User: The target is a metallopeptidase family protein from Eubacteriales.

Target sequence: MSELNFPSVEVIENILSEIIDEIPEPFFEGLNGGIILVESPKPHPQSQAQLPLYIMGEYVSNALGKQIKIYYGSFKKVHPDASLESLKALLKHTLIHEFTHHLEYRAGLRDLEIQDAKDLQHYKSKLKG

Starting minibinder: QFEADPDEPLNEDGYSASEIREMRRTRRRFRAEAEANGYNFVILYLLREDGSFRARLIPRPRR

This is the structural model for those sequences.
């Protein structure tokens, strides 16, 4: 059966470690929850029995801060026959997509911090009088 | 290696309180190790279907 030939979660964990080594250091700033490989698949909330949809990765806010989740089980469901070479490319594509969300979040936070400082400065100038 | 109590209630993030505590404890330990040795790091966690949970420290170049 094709699912019996899919790499173990430990193999995928090692592949992810290699991909992480390739990502530039500044990408990780503020990613306080790190990266988690989840063995279980994650069905999409709008998934239907005749056309199943799976979430491959997520960028989330939780008690640890910002975290990237990668769903091993979703890869196994969606790409059961993929080669190791193909899986590395797919995992890298998914991980980079989630980092794009992280970079966008950081850019938005910096804009908000600048605006808050301007608002406070404006408020202080009104008190001068 | 950490194994969560399967009967422990999950918070809104989908983690139990004990999972959160263990992830925080692991992060504190790895941060102390990295600081002592002068490198940056990222944590790669693994959550298995059987509830077992572990973490891997991946060293990163110095800032």
């Amino acid at each position: 059966m094709s699912e019996l030939n899919f790499p173990s979660v430990e193999v995928i964990e090692n592949i992810l470690s290699e991909i992480i080594d390739e990502i530039p250091e500044p990408f990780f700033e503020g990613l306080n929850g790190g990266i988690i490989l989840v063995e279980s698949p994650k069905p999409h909330p709008q998934s239907q029995a005749q056309l199943p949809l799976y979430i491959m990765g997520e960028y989330v806010s939780n008690a640890l801060g910002k975290q990237i989740k990668i769903y091993y089980g979703s890869f196994k469901k969606v790409h059961p026959d993929a080669s190791l070479e193909s899986l590395k490319a797919l995992l890298k594509h998914t991980l980079i997509h989630e980092f794009t969300h992280h970079l966008e979040y950081r850019a938005g936070l910096r804009d908000l911090e600048i605006q808050d400082a301007k608002d406070l400065q404006h408020y202080k100038s009104k008190l001068k009088g | 290696q950490f194994e969560a109590d399967p009967d422990e209630p999950l918070n809104e993030d989908g983690y139990s309180a004990s999972e959160i505590r263990e992830m925080r404890r692991t992060r504190r330990r790895f941060r102390a190790e990295a600081e002592a040795n002068g490198y940056n790091f990222v944590i790669l966690y693994l959550l298995r279907e059987d509830g077992s949970f572990r973490a891997r420290l991946i060293p990163r170049p110095r800032r």

Reply: All structures and outcomes here come from computational prediction, not from an assay.

User: What does Leu46→Arg/Arg54→Val do to the binder?

Reply: It is predicted to be deleterious. Leu46, on the first strand, lies against target Glu13 and Leu37. Arginine there forms salt bridges with target Glu10, Glu13 and Glu39 but leaves Leu37, while Val54 on the second strand gives up a bridge to Glu13. The binder also shifts. New charge pairs may not make up for lost hydrophobic packing.

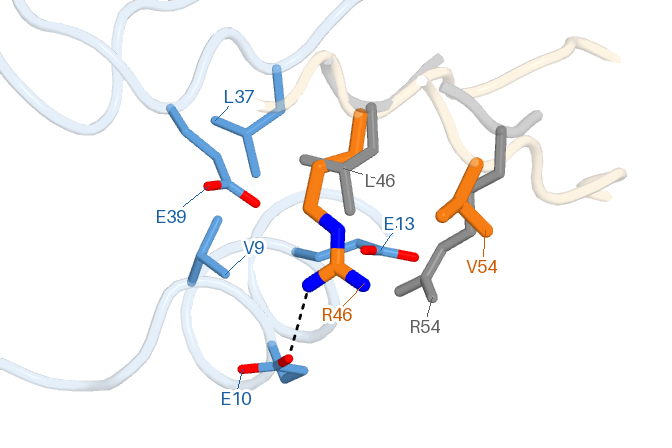
Leu46→Arg/Arg54→Val near target Glu10, Glu13, Leu37 and Glu39, with old side chains gray, new ones orange and target residues blue. These views use one predicted model apiece and draw its polar contacts as dashes; only those that persist from model to model count as bonds in the text.

User: And Tyr15→Phe/Arg48→Ser?

Reply: This candidate is predicted to be neutral. In the loop before the helix, Phe15 keeps tyrosine's contact with target Ile36 and adds Lys69, but lacks the hydroxyl that bonds to Gln67. Ser48, on the first strand, loses the salt bridge to target Glu10. Neither polar link seems essential.

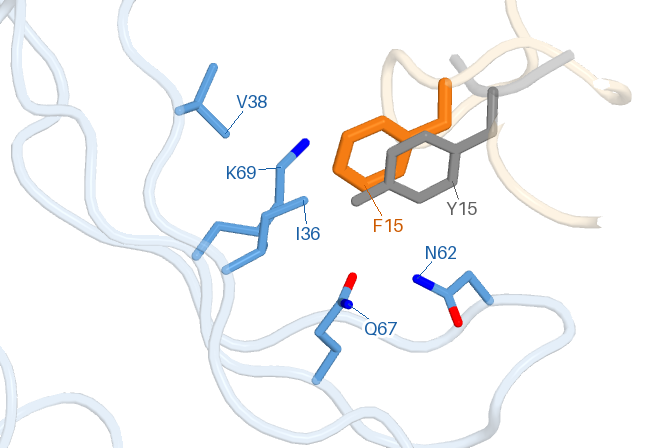
Tyr15→Phe with target Ile36, Gln67 and Lys69.

User: What about Leu46→Trp/Glu49→Leu?

Reply: The prediction is deleterious. Trp46 reaches target Val9, Glu10 and Glu39 but, like arginine, loses Leu37. Loop residue Leu49 keeps its backbone hydrogen bond to target Glu39 and removes a like-charge pairing, so the bulk at 46 is the likelier problem.

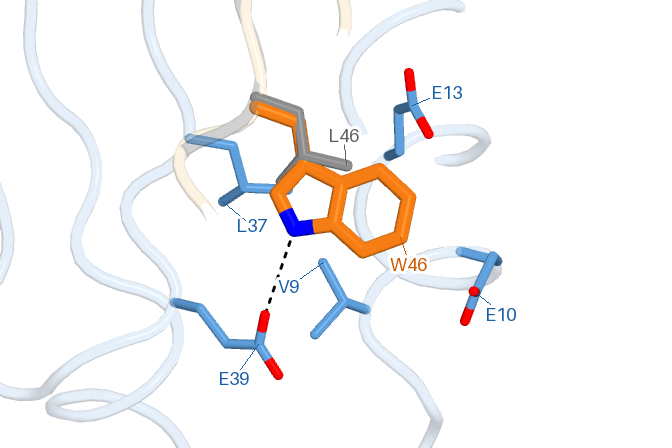
Leu46→Trp with target Val9, Glu10, Leu37 and Glu39.

User: How does Arg48→Pro/Ile58→Val fare?

Reply: It is predicted to be strongly deleterious. Ile58, on the second strand, covers target Ser17 and Ile20; the shorter valine reaches only Ile20, and binder Leu44 loses both. Pro48 drops the bridge to target Glu10, as serine did harmlessly, but may also distort the strand. Either change could be responsible.

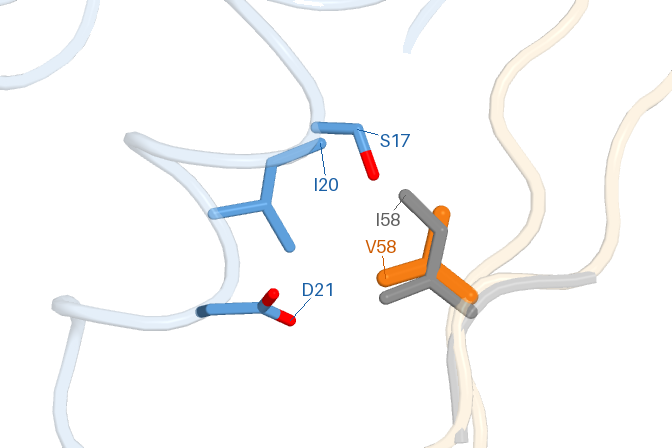
Ile58→Val with target Ser17, Ile20 and Asp21.

User: What happens with Thr26→Ile/Ile43→Thr?

Reply: The pair is predicted to be beneficial and becomes the current lead. Helix position 26 has no lasting target contact either way, and Thr43 keeps the first strand's backbone pairing with target Ile35. Binder Leu47 gains contact with target Val38, but so it does in some poorer candidates, leaving the benefit unexplained.

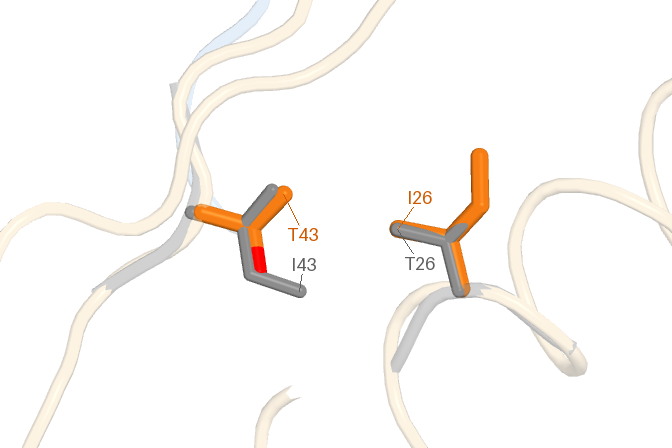
Ile43→Thr and Thr26→Ile, with no target residue near enough to draw.

User: From that lead, what about Ile20→Val/Arg27→Leu in the helix?

Reply: A strongly deleterious effect is predicted. Val20 still meets target Ala63. Arg27, however, donates hydrogen bonds to the backbone of target Asn32 and Leu64, whereas leucine only grazes Asn32. Losing that polar anchor is the probable cause.

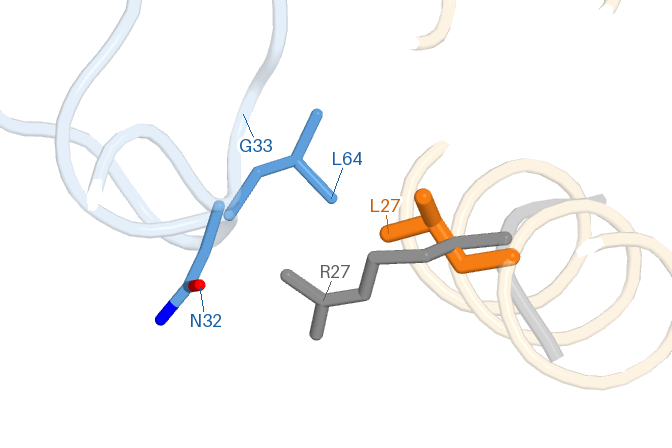
Arg27→Leu with target Asn32, Gly33 and Leu64.

User: And Asp13→Ser/Met23→Glu?

Reply: This is predicted to be strongly deleterious, and the binder cannot be placed reliably. In the lead, loop residue Asp13 touches target Asn62 and helix residue Met23 rests against target Leu64. A charge beside that leucine is plausibly costly, though the serine may contribute.

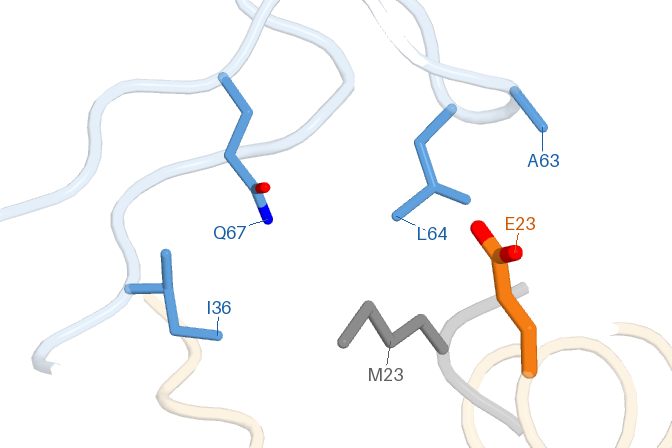
Met23→Glu laid onto the earlier design's pose, with target Ile36, Ala63 and Leu64.

User: What does Tyr15→Glu/Pro61→Arg do?

Reply: The predicted effect is strongly deleterious. Glu15 trades tyrosine's contacts with target Ile36 and Gln67 for a salt bridge to Lys69. Near the binder's tail, Arg61 loses proline's faint touch on target Glu25. The binder moves, and its Ile20 leaves target Ala63. Glutamate may sit poorly beside hydrophobic Ile36, but the changes are not separated.

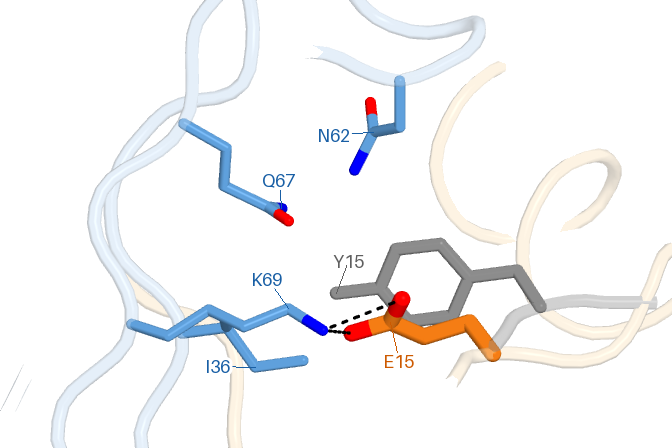
Tyr15→Glu with target Ile36, Gln67 and Lys69.

User: How about Asp7→Asn/Glu19→Ala?

Reply: These changes are predicted to be beneficial, and both carry forward into the current lead. Neither loop position 7 nor helix position 19 holds the target, before or after. Elsewhere, binder Asp13 gains a salt bridge to target Lys69, Tyr15 meets target Leu64, and Leu44 meets target Leu16. Shedding negative charge may suit this acidic target, though that is an inference.

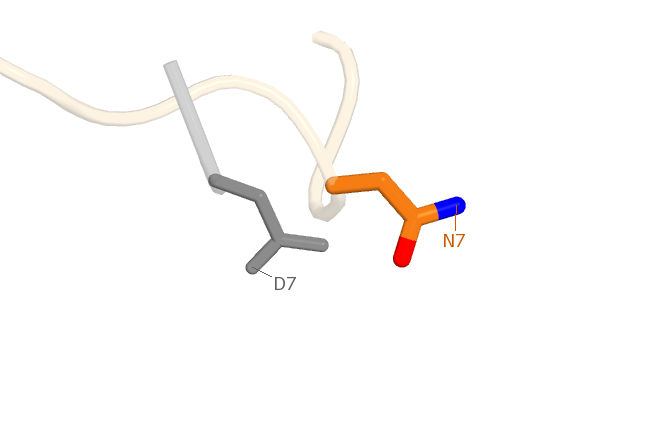
Asp7→Asn, with no target residue near enough to draw.

User: What follows from Thr43→Leu/Pro61→Arg?

Reply: That candidate is predicted to be deleterious. Leu43 preserves the backbone pairing with target Ile35, Arg61 again finds no partner, and binder Tyr15 slips off target Ile36. The contacts do little to assign blame, although Arg61 recurs from an earlier loss.

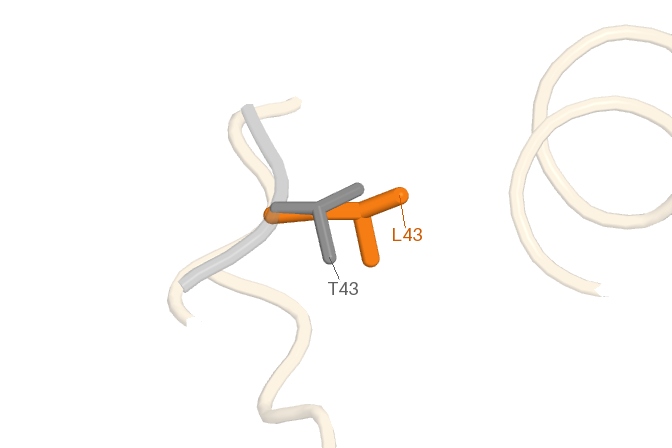
Thr43→Leu, with no target residue near enough to draw.

User: And Arg48→Lys/Arg54→Trp?

Reply: The outcome is predicted to be neutral. In this lead, Arg48 bridges to target Glu10 and Glu39, and Arg54 to Glu13. Lys48 merely rests against Glu39 and Trp54 brushes Glu13, suggesting that those salt bridges are dispensable.

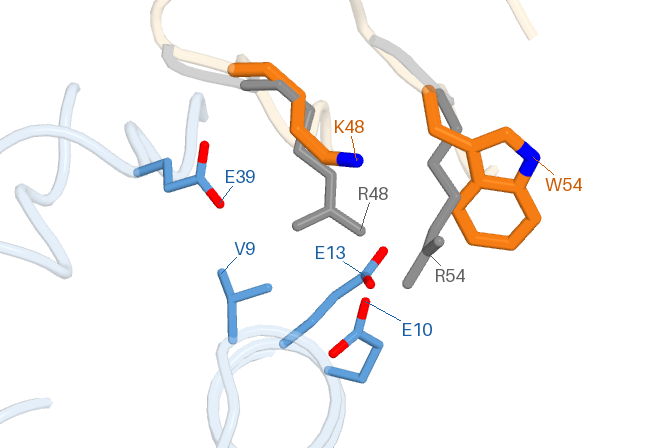
Arg48→Lys/Arg54→Trp with target Glu10, Glu13 and Glu39.

User: What about Val42→Ala/Arg54→His?

Reply: It is predicted to be neutral. On the first strand, the smaller Ala42 still touches target Phe28, and His54 replaces the salt bridge to target Glu13 with a hydrogen bond. Keeping both partners may be enough, even though binder Asn40 loses its bond to target Glu25.

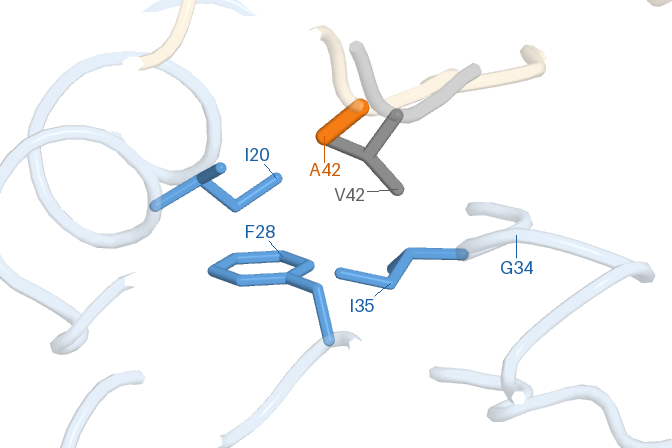
Val42→Ala with target Ile20, Phe28 and Ile35.

User: How does Leu44→Val/Arg56→Asn compare?

Reply: The prediction is neutral. Leu44, on the first strand, nestles among target Leu16, Ser17, Ile20 and Ile35; valine stays hydrophobic but makes only light contact. On the second strand, Asn56 gives up arginine's salt bridge to target Glu13 and hydrogen bond to Asn14. The contacts do not explain why these losses are tolerated.

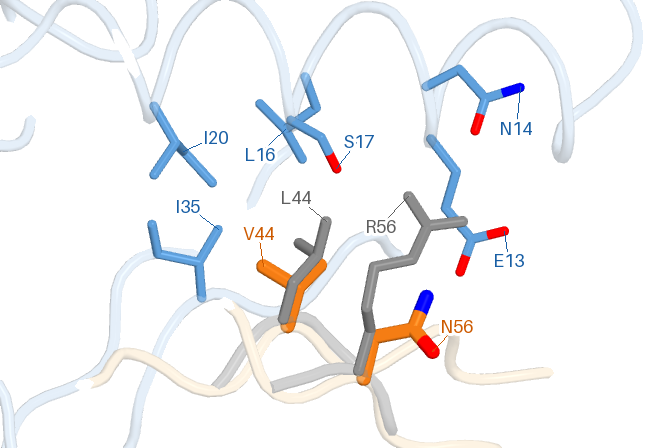
Leu44→Val/Arg56→Asn with target Glu13, Asn14, Leu16, Ile20 and Ile35.

User: And Tyr15→Thr/Leu44→Ile?

Reply: This pair is predicted to be neutral. Thr15 abandons target Ile36, Leu64 and Gln67, while Ile44 retains only target Ser17 and Ile20. Binder Tyr45 picks up target Leu64, perhaps compensating. An aromatic ring at 15 thus looks optional.

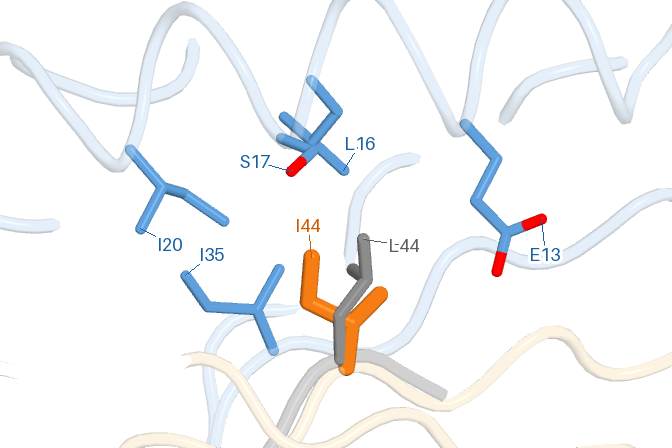
Leu44→Ile with target Leu16, Ser17, Ile20 and Ile35.

User: What does Thr43→Val/Arg48→Leu do?

Reply: A neutral result is predicted. Val43, shaped much like threonine, keeps the backbone pairing with target Ile35. Leu48 lies against target Glu39 without arginine's salt bridges, and binder Arg54 takes over the link to target Glu10.

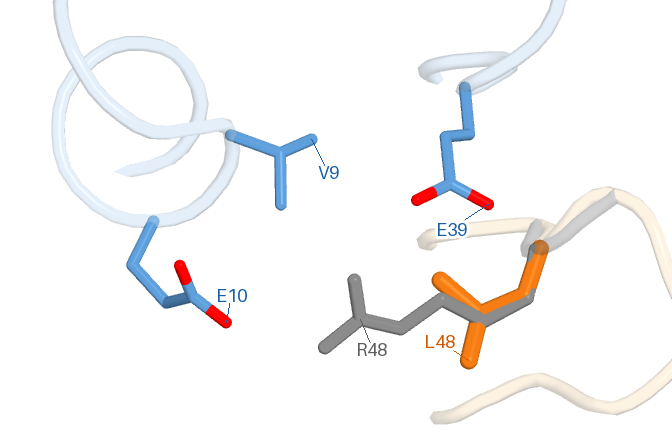
Arg48→Leu with target Val9, Glu10 and Glu39.

User: And Asp13→Thr/Arg48→Leu?

Reply: That combination is predicted to be deleterious. Thr13 swaps the salt bridge to target Lys69 for a backbone hydrogen bond, and Leu48 again simply touches target Glu39. Since Leu48 is tolerated in the previous candidate, losing the aspartate is the likelier cause.

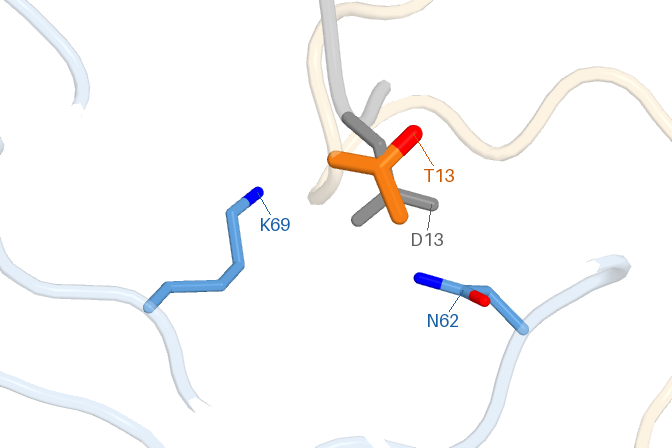
Asp13→Thr with target Asn62 and Lys69.

User: What about Asp13→Val/Leu44→Lys?

Reply: It is predicted to be strongly deleterious, with no dependable placement of the binder. Valine cannot form the bridge to target Lys69, and Lys44 would bring a charge among target Leu16, Ile20 and Ile35, where hydrophobic replacements are tolerated. Both may hurt.

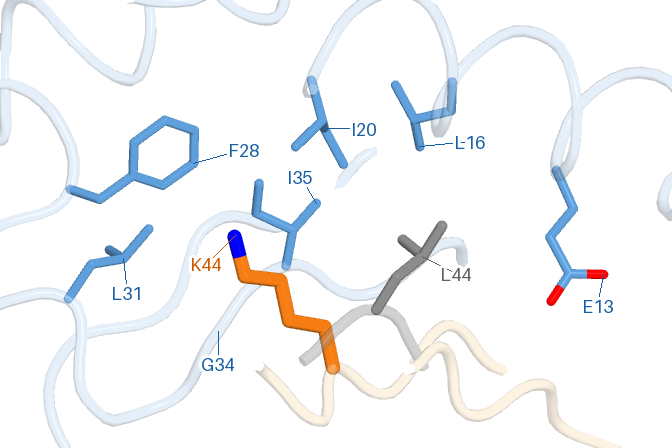
Leu44→Lys laid onto the earlier design's pose, with target Leu16, Ile20, Phe28 and Ile35.

User: How does Val42→Tyr/Arg48→Phe turn out?

Reply: The predicted outcome is deleterious. Tyr42 keeps target Phe28 and adds a hydrogen bond to Glu25, but binder Arg60 loses Phe28, which suggests crowding. Phe48 gives up the salt bridges and leans on target Glu39, much as the tolerated leucine does, so suspicion falls more on the tyrosine.

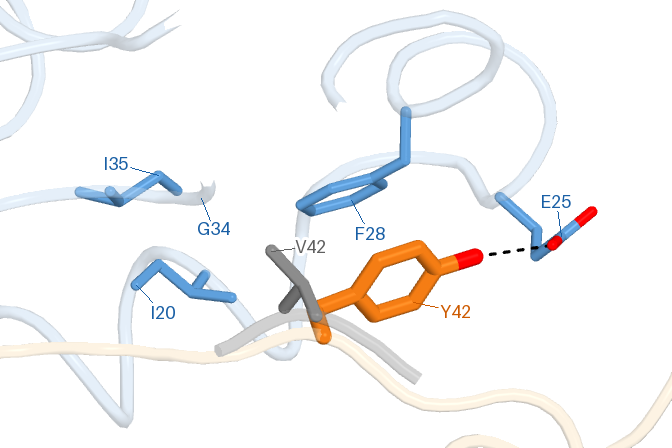
Val42→Tyr with target Ile20, Glu25 and Phe28.

User: And Tyr45→Phe/Ile58→Thr?

Reply: This is predicted to be strongly deleterious. On the first strand, Phe45 retains the backbone pairing with target Ile35 and Leu37 and the contact with Ile36. Thr58 loses target Ile20 and only skims Ser17 and Asp21. Together with the Val58 candidate, this points to a need for isoleucine's hydrophobic bulk, although neither tests it alone.

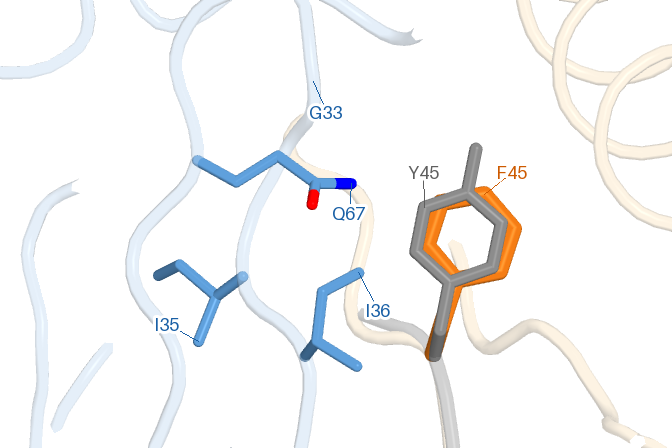
Tyr45→Phe with target Ile35, Ile36 and Gln67.

User: Which design is best overall?

Reply: The one carrying Asp7→Asn/Glu19→Ala/Thr26→Ile/Ile43→Thr. Its modelled interface is confident, and it is predicted to be far better than the start.

Final sequence: QFEADPNEPLNEDGYSASAIREMRRIRRRFRAEAEANGYNFVTLYLLREDGSFRARLIPRPRR

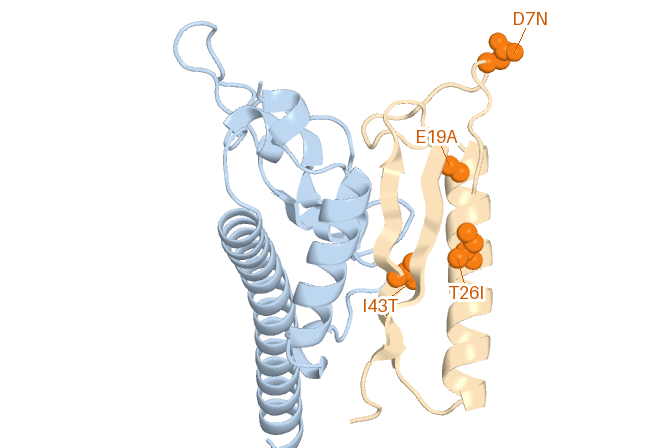
The final complex, with the target pale blue, the binder pale orange and side chains that differ from the start as orange spheres.

User: What does this target want from a binder?

Reply: The predictions favor a strand whose backbone, at binder positions 43, 45 and 47, pairs with target Ile35, Leu37 and Glu39. Around it they favor hydrophobic side chains: a medium-sized one at 44, Ile58 against target Ile20, Leu46 against target Leu37, and something small at 42 beside target Phe28.

They also favor keeping Met23 on target Leu64, Arg27 bonded to the target backbone, and Asp13 near target Lys69. Binder Arg60 grips the target around Ile20 and Glu25 but is never varied. The salt bridges from binder positions 48, 54 and 56 appear replaceable, and the gains come from side chains with no direct target contact.

The predictions disfavor charge at 23 or 44, glutamate at 15, bulky residues at 42 or 46, smaller ones at 58, proline at 48 and arginine at 61. Because the changes always come in pairs, each of these preferences remains an inference.